Client: The target is a thioredoxin family protein: MSLAINSAADFEREVLGATGQVFAFFTAKWCPYCRIQVPRIEELASKLNFTLDMVDVDAAAGVDDRYDVQTIPSLLVFKEGKLCAREMVAYMQPHELEQWVQAQL

The starting minibinder is: NPRLTPEDVERLIAAEPSERVRDALFSLLQALDPSFSIEDRMRIIFNQLRKLRKFPPAARRRLRRLFREAARQAAAQ

Computed backbone of the complex, before any changes:
């Protein structure tokens, strides 16, 4: 249910070019807290039926810099291609992550 | 002995008014977590050091000093 974003061009097309709401999850293969949070956010995307795009910060070079993302994993919410909300989610418990996501829907 | 602890970083985060600096301090907190491999901690540190160029000079100097200390501690482990 998640879409992989592996280039800045993918990000432009799938996140900025999307109609509706997109949750962009910033991640990397080397990121330990991402390994914890990925299954949680993927489960929430299925349960709550929202669009989830997985942005690999190494493959999509420069996108994290464009949005000033310092810590991963971070979750950025776009609506009609505009950034509406953001949060560093590395230390969230499952219920905190769900509450934050629900507040954006 | 200026050993930087996770508790020190938590206090810095709690007192920090700048959202951008707080976000960088969260990555510093990750860099000090001993449950992670030295390689992962160094990747976090070098990734953050690369990003510091966009910070105002005072914040850049402060954060660079903290991240260099984290690197020293990781290398001594």
């Amino acid at each position: 249910m998640s879409l992989a974003i592996n280039s800045a061009a993918d990000f432009e097309r799938e996140v900025l070019g999307a109609t509706g709401q997109v949750f962009a999850f910033f991640t990397a293969k080397w990121c330990p807290y991402c390994r914890i949070q990925v299954p949680r956010i993927e489960e929430l995307a299925s349960k709550l039926n929202f669009t989830l795009d997985m942005v690999d910060v190494d493959a999509a070079a420069g996108v994290d810099d464009r949005y000033d993302v310092q810590t991963i994993p971070s979750l950025l919410v776009f609506k009609e291609g505009k950034l509406c909300a953001r949060e560093m989610v590395a230390y969230m418990q499952p219920h905190e992550l769900e509450q934050w996501v629900q507040a954006q829907l | 002995n200026p050993r930087l602890t996770p508790e020190d970083v938590e206090r810095l985060i709690a007192a920090e008014p700048s959202e951008r600096v707080r976000d960088a301090l969260f990555s510093l907190l990750q860099a000090l977590d001993p449950s992670f491999s030295i390689e992962d901690r160094m990747r976090i540190i070098f990734n953050q050091l690369r990003k510091l160029r966009k910070f105002p000079p005072a914040a850049r100097r402060r954060l660079r000093r903290l991240f260099r200390e984290a690197a020293r501690q990781a290398a001594a482990q």

Consultant: All structures and binding changes here are computed predictions, not observations.

Client: In the first trial, is binding preserved with binder mutations Asp23Asn, Leu29Tyr and Asp40Lys?

Consultant: No, predicted binding is greatly reduced. Originally, Asp23 in helix 2 hydrogen-bonds to target Gln70 and Thr71, Leu29 rests against target Tyr91, and Asp40 in helix 3 touches target Pro32. The variant cannot be placed reliably, and no single mutation can be blamed.

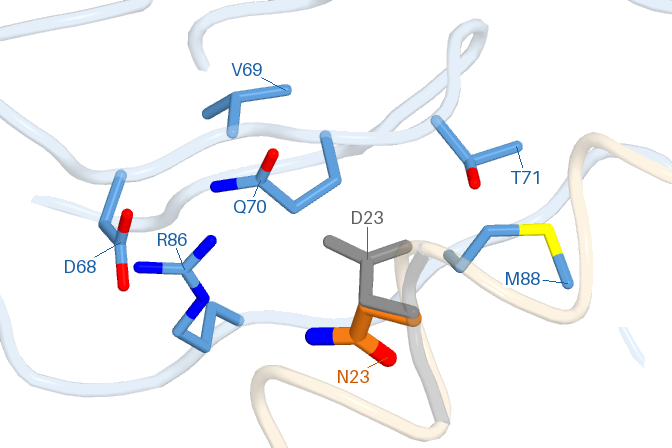
Asp23Asn overlaid on the earlier pose near target Gln70 and Thr71, with the old side chain gray, the new one orange and target residues blue. Only one of the repeated predictions is pictured each time, with dashes for its possible hydrogen bonds; the text goes by what most predictions agree on, which may be fewer bonds.

Client: Is Arg20Asn a favourable change?

Consultant: No, it is predicted to be unfavourable. Arg20 in helix 2 forms a salt bridge with target Asp68. The variant's pose is uncertain, but a short, neutral asparagine cannot supply that charge pairing.

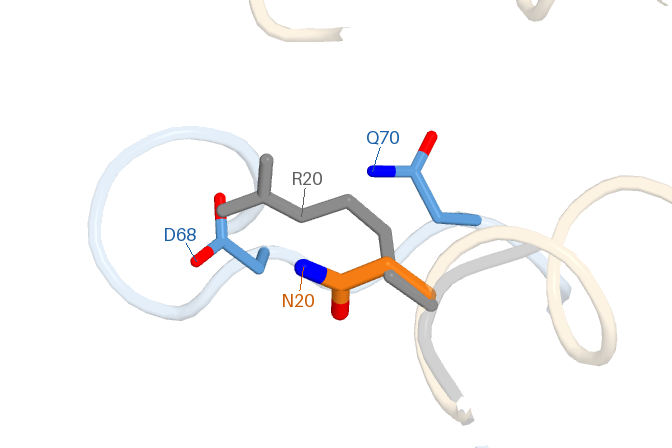
Arg20Asn beside target Asp68 and Gln70.

Client: How does Phe36Tyr alter the interaction?

Consultant: The modelled interaction is greatly diminished. Phe36, in a binder loop, lies against target Pro32 and Tyr33. There may be no room for an added hydroxyl, though no dependable pose confirms that.

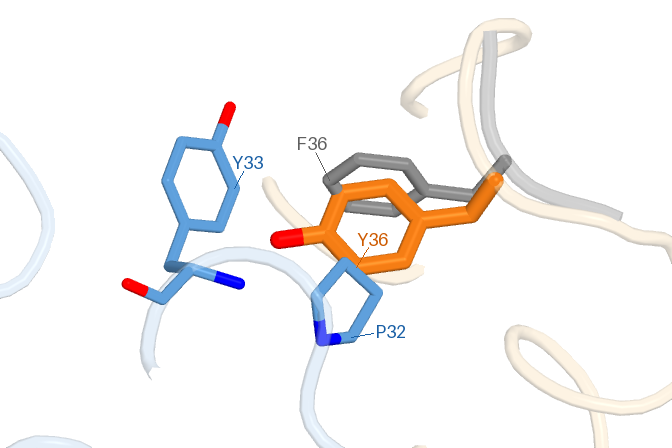
Phe36Tyr overlaid on the earlier pose, with target Pro32 and Tyr33.

Client: Does binding survive Gln30Met?

Consultant: It is predicted to fall sharply. Gln30 in helix 2 touches target Tyr33 and hydrogen-bonds to the backbone of target Ile72. Methionine lacks the amide for that bond, which may explain why the variant finds no clear placement.

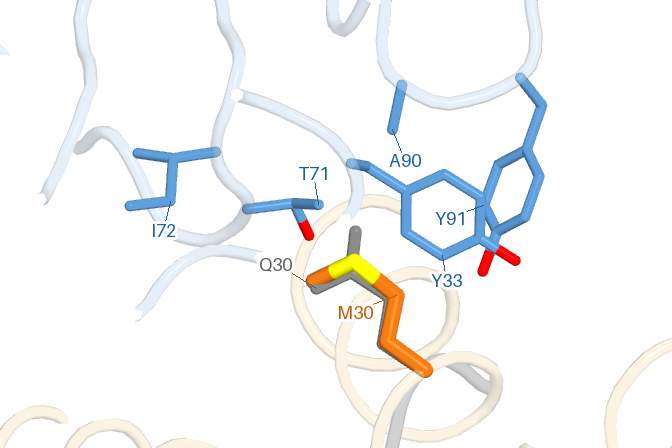
Gln30Met overlaid on the earlier pose, with target Tyr33 and Ile72.

Client: Are Phe26Tyr and Lys54Arg favourable together?

Consultant: Yes, the prediction is favourable, and this becomes the baseline. In helix 2, Tyr26 keeps the ring's contacts with target Thr71, Met88 and Tyr91. In helix 3, Arg54 retains a hydrogen bond to the backbone of target Asp65 and adds packing there. Binder Ser27 also gains hydrogen bonds to target Gln70 and Thr71. Either mutation could be responsible.

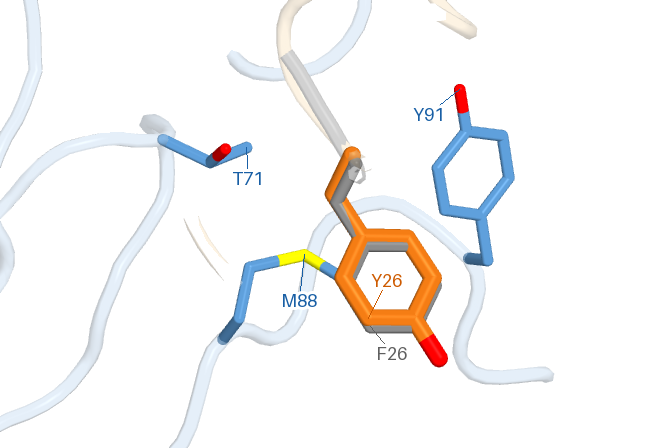
Phe26Tyr beside target Thr71, Met88 and Tyr91.

Client: What does Asn47His do to the interaction?

Consultant: It leaves the predicted interaction essentially unaltered, so the baseline stays. Both side chains lean on target Trp30 from helix 3, and the ring adds no new contact.

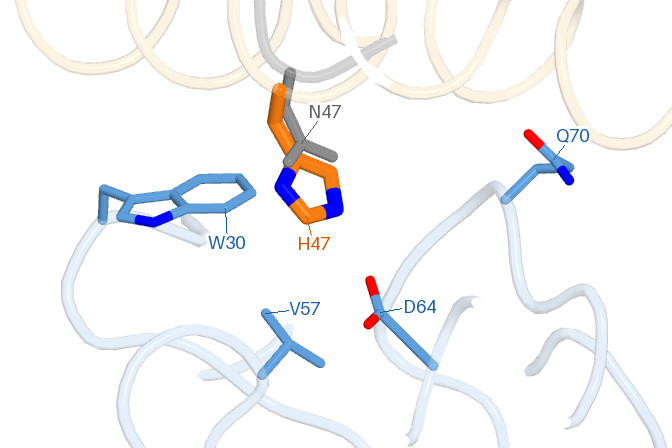
Asn47His near target Trp30 and Gln70.

Client: Is binding preserved with Ile44Thr, Asn47His and Gln48Met?

Consultant: Preserved and improved in the prediction, so all three helix 3 mutations join the baseline. The smaller Thr44 only grazes target Trp30 and Pro32, where isoleucine packs. His47 stays against Trp30 and now hydrogen-bonds to the backbone of target Gln70, while Met48 trades a hydrogen bond to Gln70 for packing. Since Asn47His alone is neutral, the gain seems to need at least one of the others.

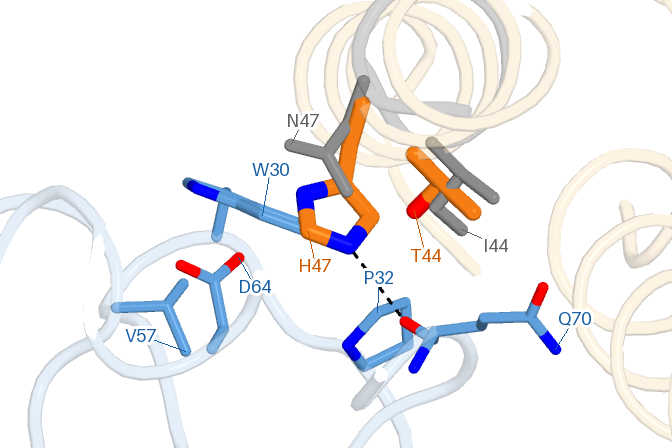
Asn47His and Ile44Thr with target Trp30, Pro32 and Gln70.

Client: Would you call Arg50Met with Arg54Glu favourable?

Consultant: No, strongly unfavourable as modelled. In the baseline, Arg50 forms a salt bridge with target Asp65, and Arg54 bonds to its backbone. The variant has no reliable pose; removing positive charges and adding a negative one probably suits this acidic patch poorly.

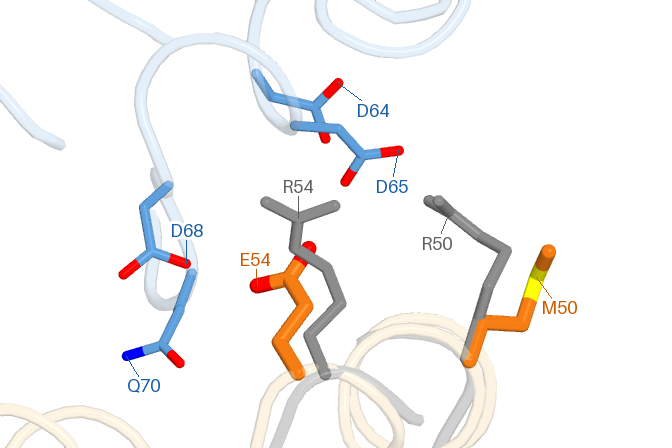
Arg50Met and Arg54Glu overlaid on the earlier pose, near target Asp64, Asp65 and Asp68.

Client: State how Lys51Arg alters the interaction.

Consultant: The computed interaction is greatly diminished. Lys51 in helix 3 pairs with target Asp64 and Asp65, bonds to the backbone of Val69 and touches Gln70. Arginine keeps the salt bridges but loses the rest, suggesting that its broad tip fits less well than lysine's compact one.

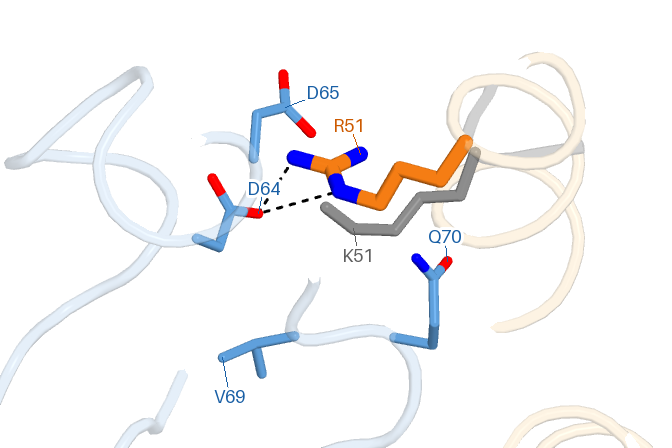
Lys51Arg among target Asp64, Asp65, Val69 and Gln70.

Client: Does binding hold with Asp40Arg, Arg50Asn and Arg54Glu?

Consultant: No, it is expected to drop steeply. Baseline Asp40 touches target Trp30 and pairs with target Arg35, while Arg50 and Arg54 engage target Asp65. No trustworthy pose emerges, but charge repulsion at both sites is plausible.

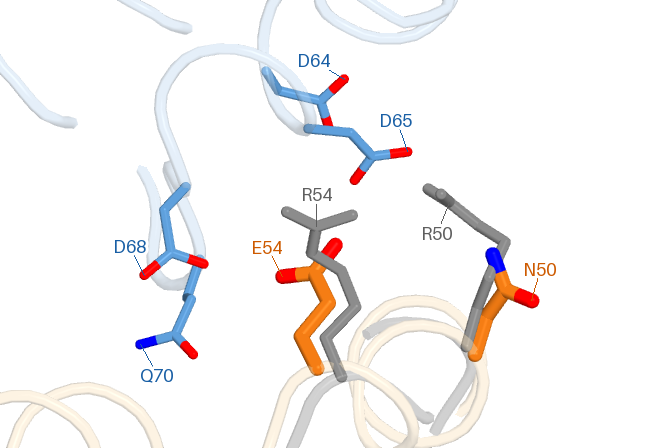
Arg50Asn and Arg54Glu overlaid on the earlier pose, near target Asp64, Asp65 and Asp68.

Client: Is Tyr26Ile with His47Arg a favourable change?

Consultant: No, the prediction is strongly unfavourable. Ile26 still contacts target Met88 and Tyr91. Arg47 keeps histidine's partners, adding a salt bridge to target Asp64 and a bond to the backbone of target Val69. However, binder Lys51 loses its own bond to Val69, and binder Asp23 and Ser27 lose bonds to target Thr71. The new contacts may displace better ones, or the missing ring at 26 may matter.

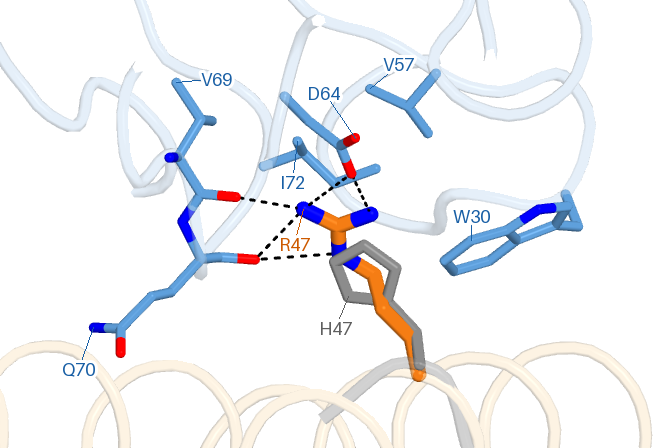
His47Arg with target Trp30, Asp64, Val69 and Gln70.

Client: How does Phe55Tyr affect the interaction?

Consultant: The predicted interaction is enhanced, making this the baseline. Either ring at this loop position rests on target Gln70. Elsewhere, binder Asp23 swaps its hydrogen bonds with target Thr71 for packing, binder Met48 reaches Thr71, and binder Glu19 approaches the like-charged target Glu87. These shifts don't readily explain the gain.

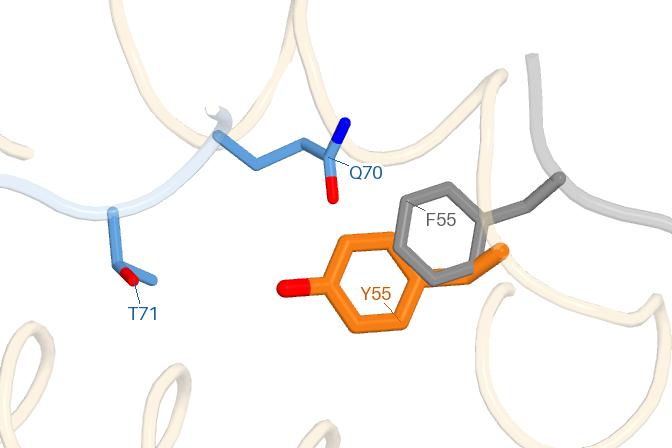
Phe55Tyr beside target Gln70 and Thr71.

Client: Is binding preserved in the Pro17Ser variant?

Consultant: Yes, essentially preserved in the prediction. Neither residue makes lasting contact with the target from this binder loop, and the mutation isn't kept.

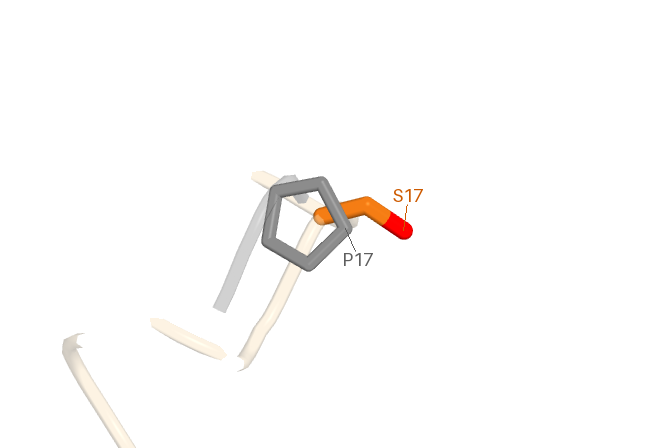
Pro17Ser, with no target residue close enough to draw.

Client: Are Arg3Glu and Glu19Arg favourable?

Consultant: Neutral as modelled, neither helpful nor harmful. Binder loop position 3 has no stable target contact either way. In helix 2, Arg19 replaces the like-charge encounter with target Glu87 with a salt bridge, without net benefit.

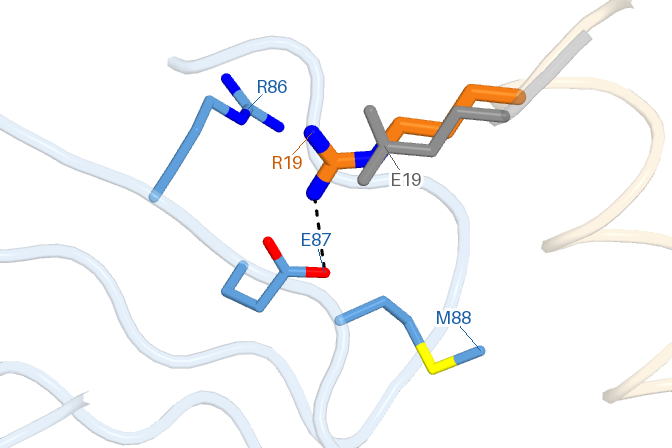
Glu19Arg near target Arg86, Glu87 and Met88.

Client: What does Glu19Arg do alone?

Consultant: It leaves the computed interaction about the same, so Glu19 stays. The salt bridge with target Glu87 forms again, so Arg3Glu is probably not masking a gain. A charge pair may barely repay the cost of displacing water.

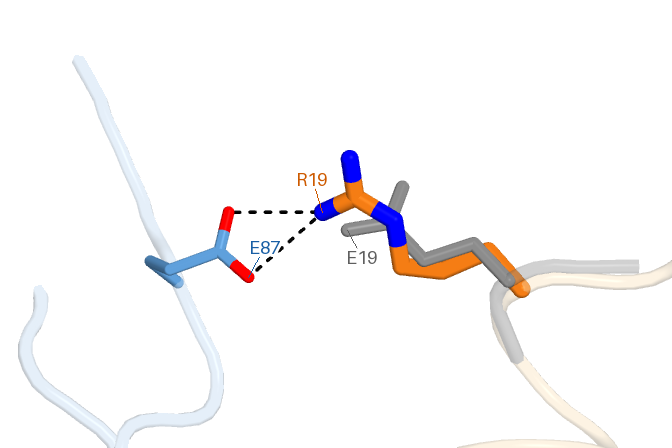
Glu19Arg beside target Glu87.

Client: Is binding maintained with Asn1Gln and Val9Ala?

Consultant: No, predicted binding is reduced. Neither the binder's first residue nor position 9 in helix 1 steadily touches the target, before or after. Binder Arg20 loses a hydrogen bond to target Gln70 while binder Asp23 regains bonds to target Thr71, so the contacts offer no clear explanation.

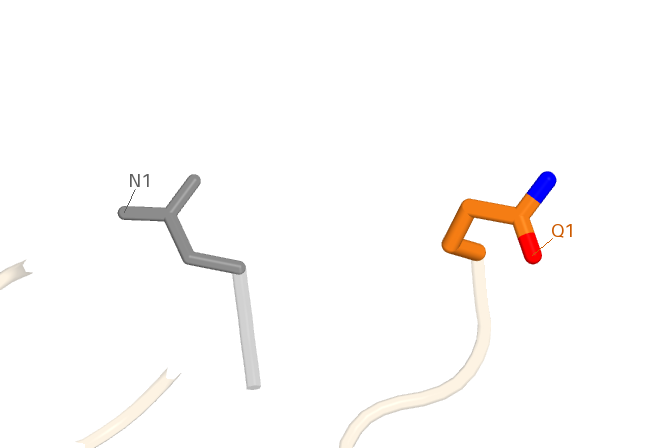
Asn1Gln, with the old binder overlaid on the new pose and no target residue close enough to draw.

Client: Could you say whether Ala24Gln with Arg54Asn is favourable?

Consultant: It is predicted to be strongly unfavourable. Position 24 in helix 2 only brushes the target either way. Baseline Arg54 bonds to the backbone of target Asp65, pairs with Asp68 and lies against Gln70, whereas asparagine hardly reaches that surface. Lost reach and charge are the likelier cause, though this trial doesn't isolate them.

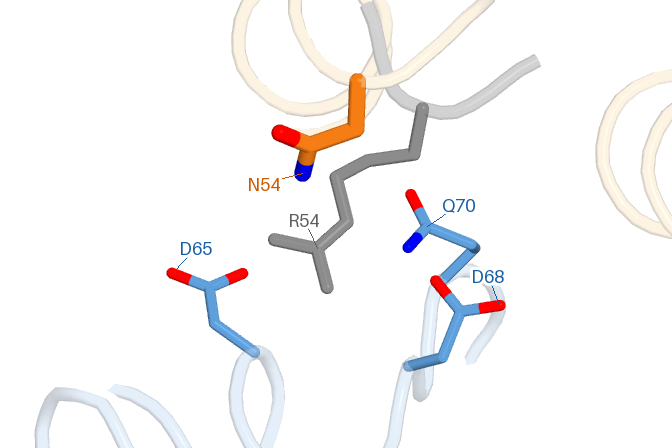
Arg54Asn with target Asp65, Asp68 and Gln70.

Client: How do Asp40Glu and Lys51Met alter the interaction?

Consultant: The modelled interaction is greatly diminished, with no settled pose. Glu40 keeps the charge that pairs with target Arg35, but Met51 cannot form lysine's salt bridges with target Asp64 and Asp65. I suspect that loss, although the longer Glu40 may contribute.

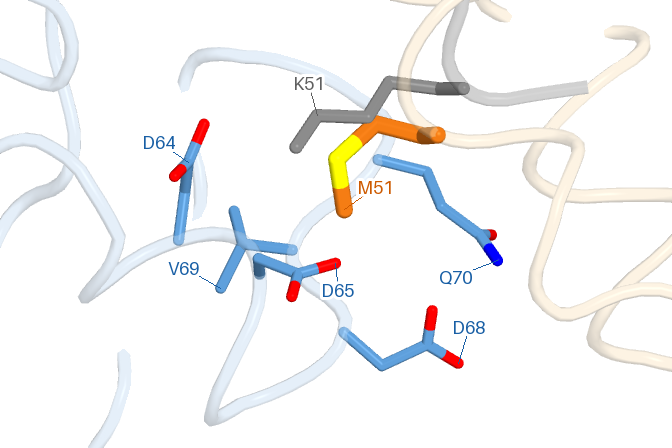
Lys51Met near target Asp64, Asp65 and Gln70.

Client: Is binding preserved with Asp23Arg and Asp40Glu?

Consultant: No, it is predicted to weaken. Arg23 gives up aspartate's packing against target Thr71 and Met88 and, despite a backbone hydrogen bond to Thr71, brings positive charge near target Arg86. Glu40 still pairs with target Arg35 but loses contact with target Trp30. Either change could hurt, and neither is kept.

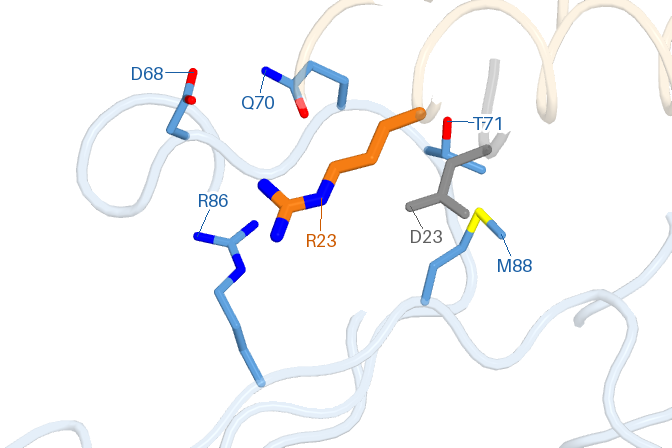
Asp23Arg near target Thr71, Arg86 and Met88.

Client: Which design is best overall?

Consultant: The one carrying Phe26Tyr, Ile44Thr, Asn47His, Gln48Met, Lys54Arg and Phe55Tyr. It is predicted to bind far better than the start, with a confidently modelled interface.

Its sequence is: NPRLTPEDVERLIAAEPSERVRDALYSLLQALDPSFSIEDRMRTIFHMLRKLRRYPPAARRRLRRLFREAARQAAAQ

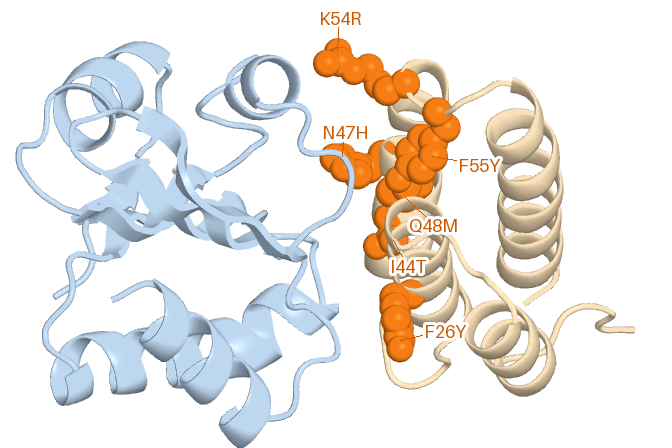
The final complex, with the target pale blue, the binder pale orange and side chains that differ from the start as orange spheres.

Client: What does this target want from a binder?

Consultant: The predictions favour positive side chains facing target Asp64, Asp65 and Asp68: arginine at binder positions 20 and 54, and specifically lysine at 51. Around target Trp30, Pro32, Tyr33 and Arg35, they favour binder Gln30 for hydrogen bonding, Phe36 for nonpolar packing and probably a short acid at 40.

They also favour binder Tyr55 against target Gln70. Binder Tyr26, against target Met88 and Tyr91, and the Thr44, His47 and Met48 set belong to combined gains whose individual shares are unknown.

The predictions argue against removing or reversing charge opposite the acidic patch, and against assuming that similar residues are interchangeable at binder positions 36 and 51. An extra salt bridge is no guarantee either: the one to target Glu87 brings no computed gain.